Target sequence, a cupin type-2 domain-containing protein from Burkholderiales: MDVLFTAPAIRLIAQGHGPSQCVPWHSHDNISDAFFCLSGRLRIATRAPDRIVLLDPGDSHTVPPGVAHFVSGEAGRPCEMLIVQGVGAYNYVAE

Starting binder sequence, a nanobody: EVQLQASGGGLVQPGGSLRLSCAASGISVGTNVMSWYRQAPGKQREVVATIIVKGVQLYQDSVEGRFTISRDMAKNTVYLQMNSLKPEDTAVYFCNARRLLGESVDYWGQGTQVTVSS

The site lies mostly on target strands, where hydrophobic Leu4, Phe5, Leu12, Phe36, Leu38 and Leu82 are joined by acidic Asp2 and Glu80. Numbering is sequential along each chain, not by an antibody scheme.

Every structure and outcome here is computed, with nothing measured in a lab. Each candidate edits the best binder so far, called the reference.

## Candidate 1

Problem: Tyr59 in CDR2 grazes target Phe5, Ala7 and Ile10, and Gly102 in CDR3 grazes target Glu80. Could Tyr59Leu with Gly102Asp boost predicted binding?

Solution: No, predicted binding falls sharply, leaving no reliable pose. Asp102 might repel target Glu80, but either edit could be responsible.

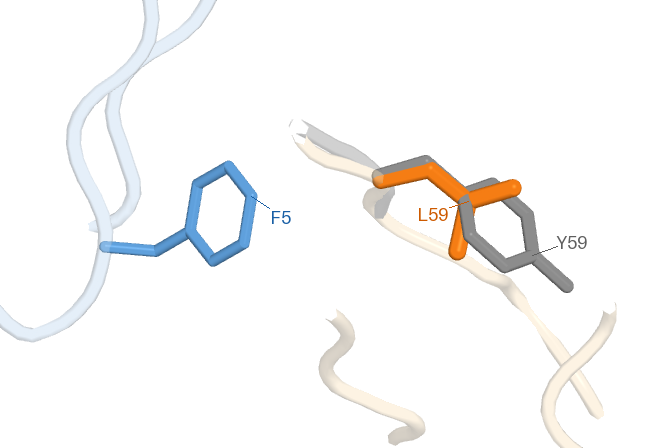
Tyr59Leu is laid onto the reference pose beside target Phe5, with the old side chain gray, the new orange and the target blue. Dashes in these pictures mark polar contacts in a single prediction; the description keeps to bonds found in a majority of the models.

## Candidate 2

Problem: Ile52 in CDR2 rests against target Leu12, Phe36 and Leu82. Would Ile52Thr hurt modelled binding?

Solution: Yes, it is predicted to hurt badly. With its neighbours unchanged, the smaller, more polar threonine probably covers too little of this hydrophobic patch.

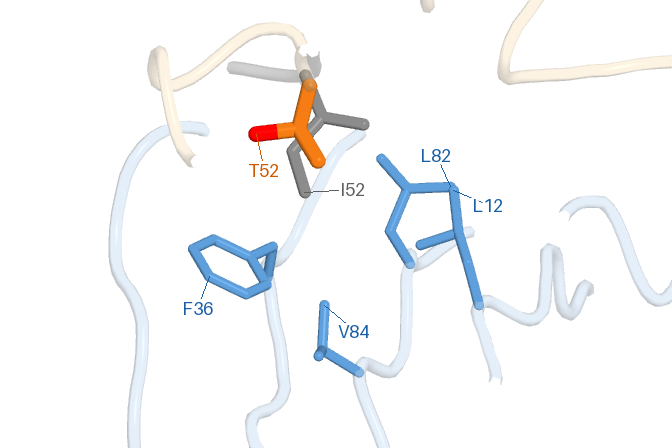
Ile52Thr is laid onto the reference pose near target Leu12, Phe36 and Leu82.

## Candidate 3

Problem: Val56 in CDR2 contacts target Phe36, while Arg98 in CDR3 touches target Leu4 and forms a salt bridge with Asp2. Is the Val56Ile, Arg98Lys variant a stronger predicted binder?

Solution: No, it is predicted to be far weaker. Crowding or a disturbed salt bridge could explain this.

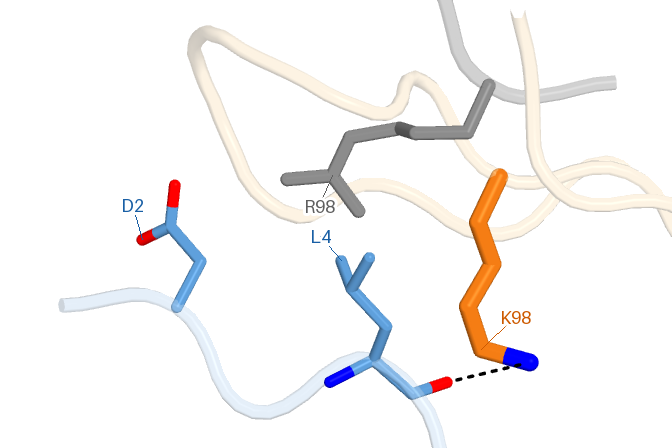
Arg98Lys appears with target Asp2 and Leu4.

## Candidate 4

Problem: Arg98Lys alone now replaces the partner of target Asp2 and Leu4. Does it retain less computed affinity than the reference?

Solution: Yes, computed affinity is much lower, even without Val56Ile. Shorter lysine may fail to maintain the interface's only salt bridge.

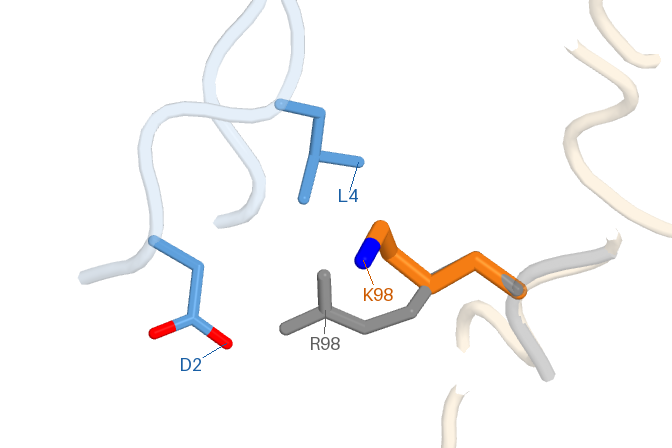
Arg98Lys is overlaid on the reference pose beside target Asp2 and Leu4.

## Candidate 5

Problem: You are considering ordering Tyr59Arg, Arg98Gln and Gly102Pro together. Arg98 pairs with target Asp2, while the other two positions only skim the target. Is predicted binding better or worse?

Solution: Much worse, the prediction says. Neutral glutamine cannot keep the salt bridge, and proline may distort CDR3, though no edit is isolated.

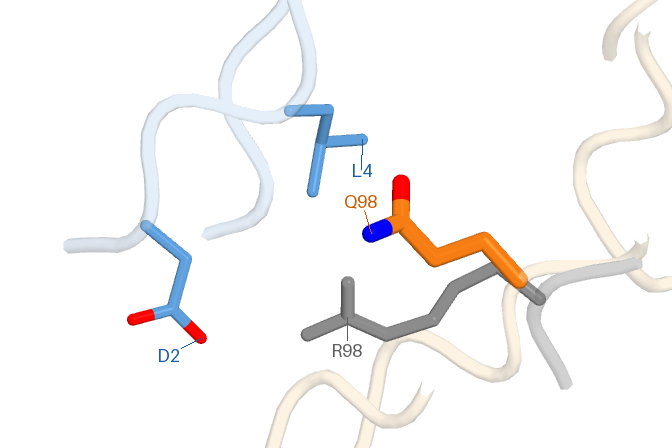
Arg98Gln appears with target Asp2 and Leu4.

## Candidate 6

Problem: Ile52Met changes the side chain lying against target Leu12, Phe36 and Leu82. What is your verdict: help, hindrance or neither?

Solution: A large predicted hindrance. Methionine is also hydrophobic, so isoleucine's compact, branched shape probably matters here.

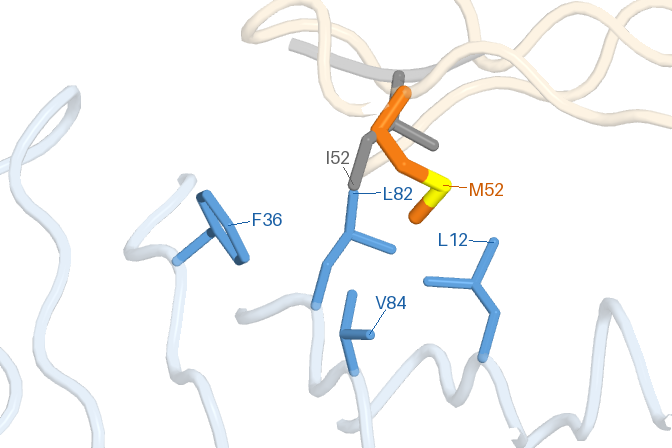
Ile52Met is overlaid on the reference pose near target Leu12, Phe36 and Leu82.

## Candidate 7

Problem: Thr50 in CDR2 leans on target Phe5, and Tyr59 brushes target Phe5, Ala7 and Ile10. Could Thr50Leu with Tyr59Gly boost modelled binding?

Solution: No, binding is expected to drop steeply. Leucine may crowd target Phe5, or glycine may loosen the binder's backbone.

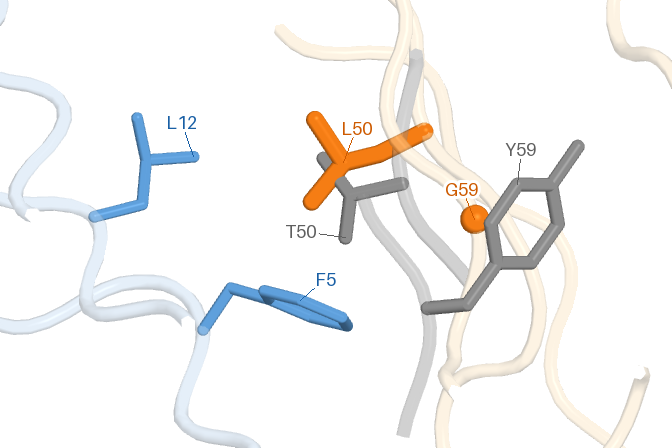
Thr50Leu and Tyr59Gly appear with target Phe5 and Leu12.

## Candidate 8

Problem: Would Thr50Arg, replacing that same small neighbour of target Phe5, hurt predicted binding?

Solution: Yes, the predicted harm is severe. A long, charged side chain probably fits poorly against this hydrophobic surface.

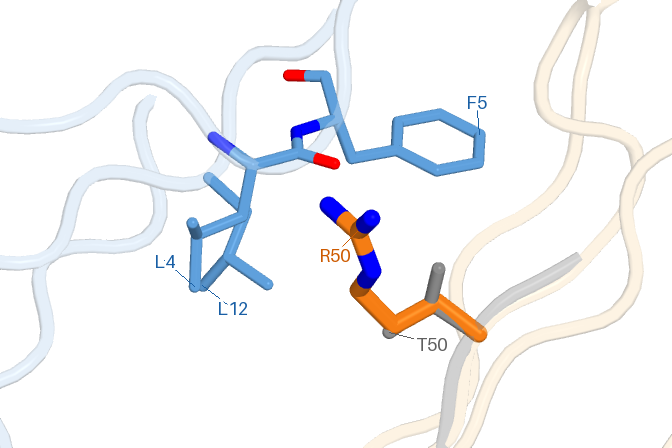
Thr50Arg is laid onto the reference pose near target Leu4, Phe5 and Leu12.

## Candidate 9

Problem: Ser104 in CDR3 only just reaches target Asp2. Is the Ser104Arg variant a stronger predicted binder?

Solution: Yes, it is predicted to be stronger and becomes the reference. Arg104 forms salt bridges with target Asp2 and Glu80, while Arg98 loses its own to Asp2. Engaging both acids with one long, positive side chain likely outweighs that loss.

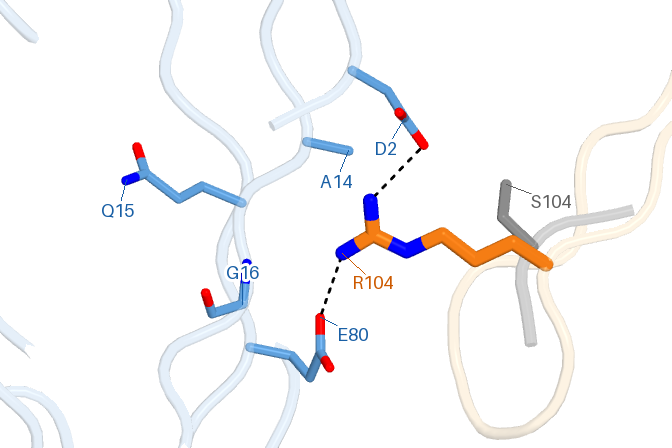
Ser104Arg appears with target Asp2, Ala14 and Glu80.

## Candidate 10

Problem: Leu58 in CDR2 nestles among target Phe5, Ile10 and Leu12. Does the Leu58Phe variant retain less computed affinity than the reference?

Solution: Yes, it is computed to retain far less. The rigid ring may be too bulky for the space leucine fills.

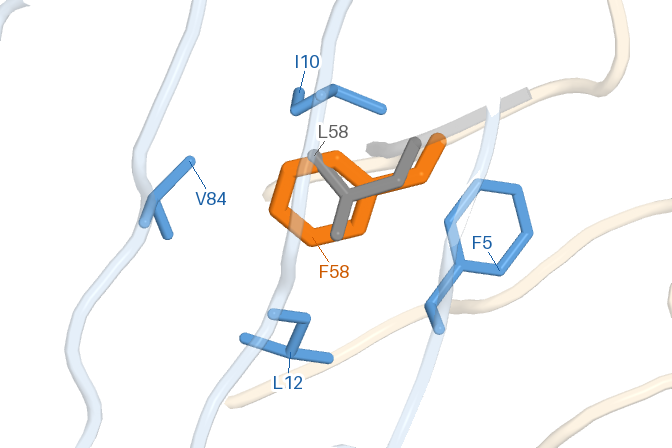
Leu58Phe appears with target Phe5, Ile10 and Leu12.

## Candidate 11

Problem: Leu58 meets target Phe5, Ile10 and Leu12, Arg98 meets target Leu4, and Leu101 in CDR3 meets target Leu38 and Glu80. Before ordering Leu58Lys, Arg98Ile and Leu101Ile together, should you expect better or worse binding?

Solution: Worse, with a large predicted drop. Burying lysine's charge among hydrophobic residues is one plausible cause, but all three edits may contribute.

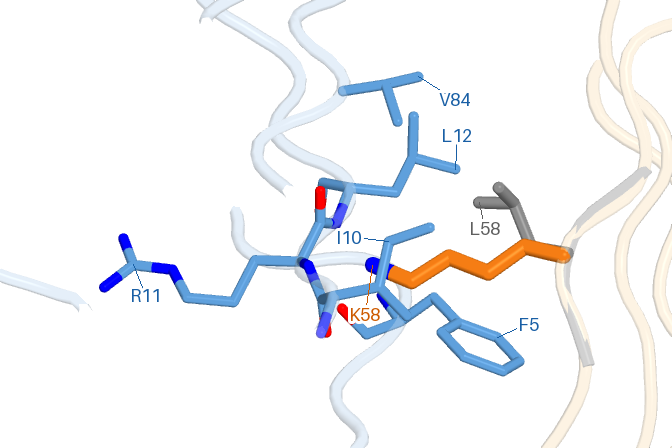
Leu58Lys is overlaid on the reference pose near target Phe5, Ile10 and Leu12.

## Candidate 12

Problem: Val53 in CDR2 touches target Phe36, and Leu100 in CDR3 spans target Leu4, Ala14, Leu38 and Leu82. Is Val53Met with Leu100Val a help, a hindrance or neither?

Solution: A predicted hindrance. Met53 keeps target Phe36 and adds Gly58, but Val100 loses target Leu4 and Leu82, and Arg104 loses its bridge to Glu80. These losses seem to outweigh the gains, which also include Leu101 touching target Ser39 and a hydrogen bond from Gly102's backbone to Glu80. Neither edit is tested separately.

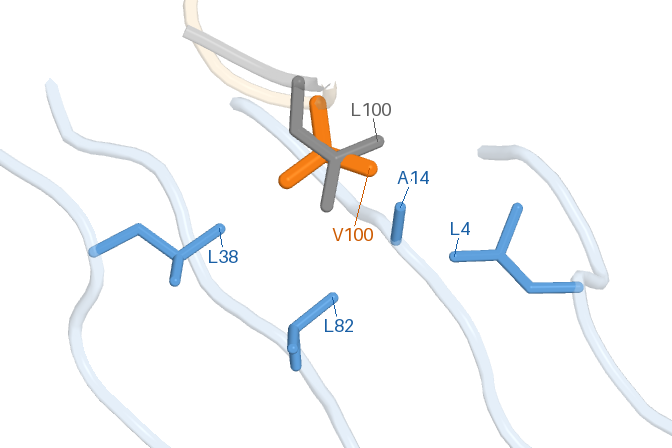
Leu100Val appears with target Leu4, Ala14, Leu38 and Leu82.

## Candidate 13

Problem: Ile52 still contacts target Leu12, Phe36 and Leu82. Could Ile52Met boost predicted binding now that Arg104 is present?

Solution: No, predicted binding again plunges. The new salt bridges apparently cannot offset a poor fit in CDR2.

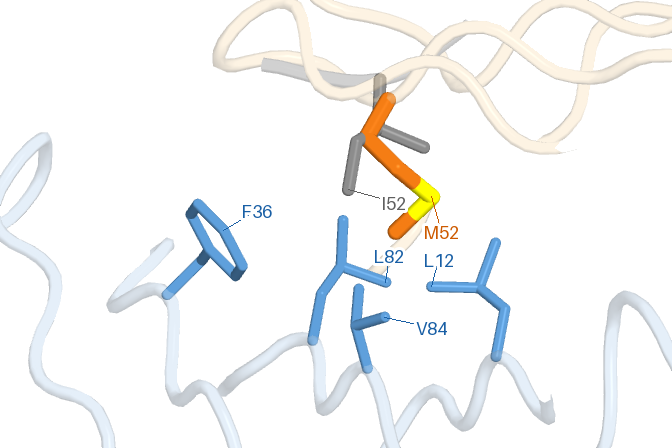
Ile52Met is laid onto the reference pose beside target Leu12, Phe36 and Leu82.

## Candidate 14

Problem: Arg98 lies against target Leu4, and Arg104 bridges target Asp2 and Glu80. Would Arg98Asn with Arg104Lys hurt modelled binding?

Solution: Yes, it is predicted to hurt greatly. The pair removes one positive charge, and lysine may span two acids less well than arginine's forked tip.

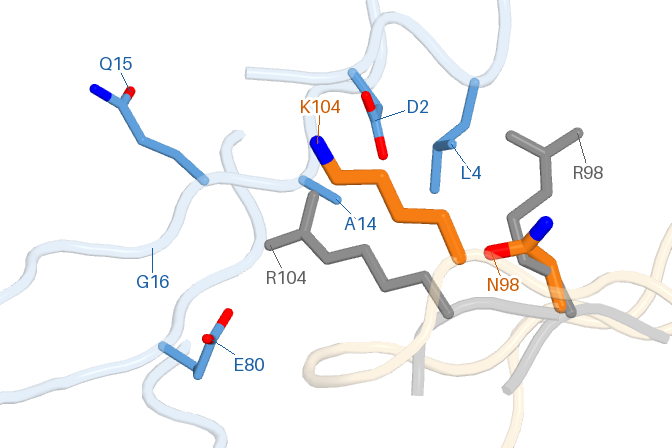
Arg104Lys and Arg98Asn are overlaid on the reference pose near target Asp2, Leu4 and Glu80.

## Candidate 15

Problem: Leu101 covers target Leu38 and Glu80. Is the Leu101Ser variant a stronger predicted binder?

Solution: No, it is modelled as much weaker. Small, polar serine probably leaves target Leu38 short of hydrophobic contact.

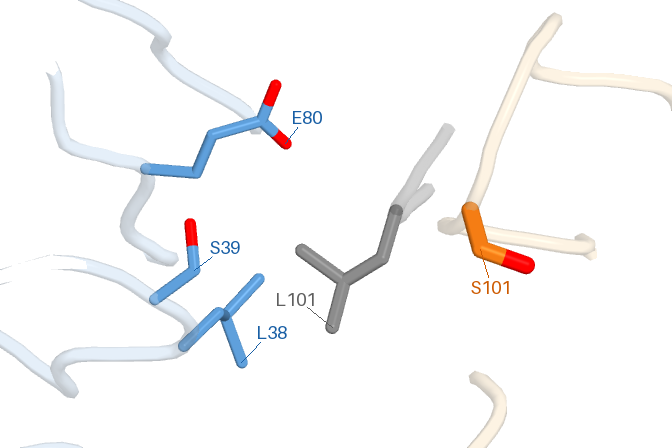
Leu101Ser is laid onto the reference pose near target Leu38, Ser39 and Glu80.

## Candidate 16

Problem: Tyr59 skims target Phe5 and Ala7, and Arg98 contacts target Leu4. Does the Tyr59His, Arg98Lys variant retain less computed affinity than the reference?

Solution: No, it is computed to hold more, and both edits carry forward. His59 grazes target Phe5, Lys98 keeps target Leu4, and Thr50 loses its contact with Phe5. These contacts do not explain the gain. Lysine is probably tolerated now because Arg104 has taken over the bridge to target Asp2.

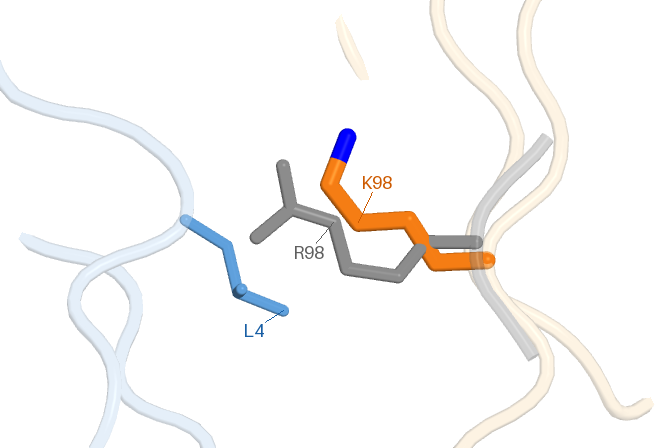
Arg98Lys appears with target Leu4.

## Candidate 17

Problem: Ile52, Val53 and Lys54 in CDR2 all touch target Phe36. Ile52 also meets target Leu12 and Leu82, and Lys54 hydrogen-bonds to target Ser60. If you order Ile52Thr, Val53Met and Lys54Phe together, should you expect better or worse binding?

Solution: Better; predicted binding improves, and all three are kept. Thr52 retains target Leu12 and Leu82, Met53 reaches target Leu38 and Leu82, and Phe54 covers target Phe36, Leu38, Gly58 and Leu82. Elsewhere, Thr50 regains target Phe5, Arg104 adds target Ala14, and Val33 in CDR1 loses target Leu82. The larger hydrophobic neighbours may compensate for threonine, which fares badly alone, though no single edit can be credited.

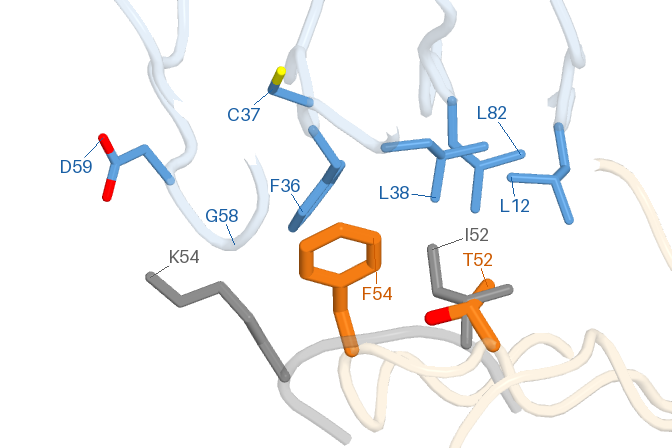
Lys54Phe and Ile52Thr appear with target Leu12, Phe36, Leu38, Gly58 and Leu82.

## What the target wants

The best design is candidate 17, carrying Ile52Thr, Val53Met, Lys54Phe, Tyr59His, Arg98Lys and Ser104Arg. It is predicted to bind far better than the start, with moderate confidence in its interface.

Final sequence: EVQLQASGGGLVQPGGSLRLSCAASGISVGTNVMSWYRQAPGKQREVVATITMFGVQLHQDSVEGRFTISRDMAKNTVYLQMNSLKPEDTAVYFCNAKRLLGERVDYWGQGTQVTVSS

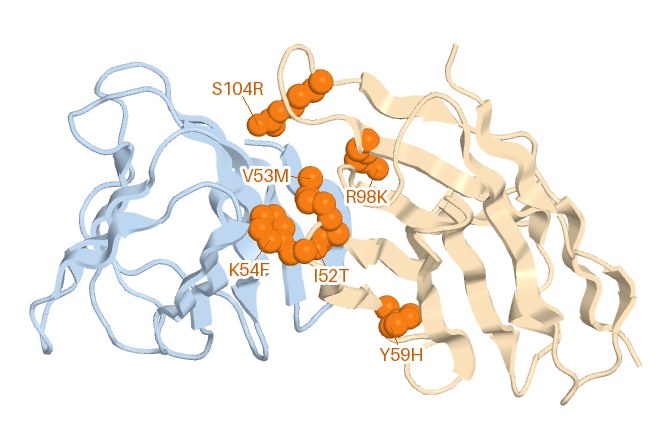
The final complex shows the target in pale blue and the binder in pale orange, with changed side chains as orange spheres.

The predictions favor closely fitted hydrophobic cover of the target's strands. Binder Leu58 serves target Phe5, Ile10 and Leu12, while binder Leu100, Leu101 and the Thr52, Met53, Phe54 combination together cover target Phe36, Leu38 and Leu82. They also favor arginine at binder position 104 to bridge target Asp2 and Glu80, after which lysine is acceptable at 98.

In the binder, they disfavor large side chains at 50, methionine or unsupported threonine at 52, phenylalanine at 58, serine at 101 and possibly a shorter residue at 100. An edit that loses alone can still belong in a better design once its neighbours change.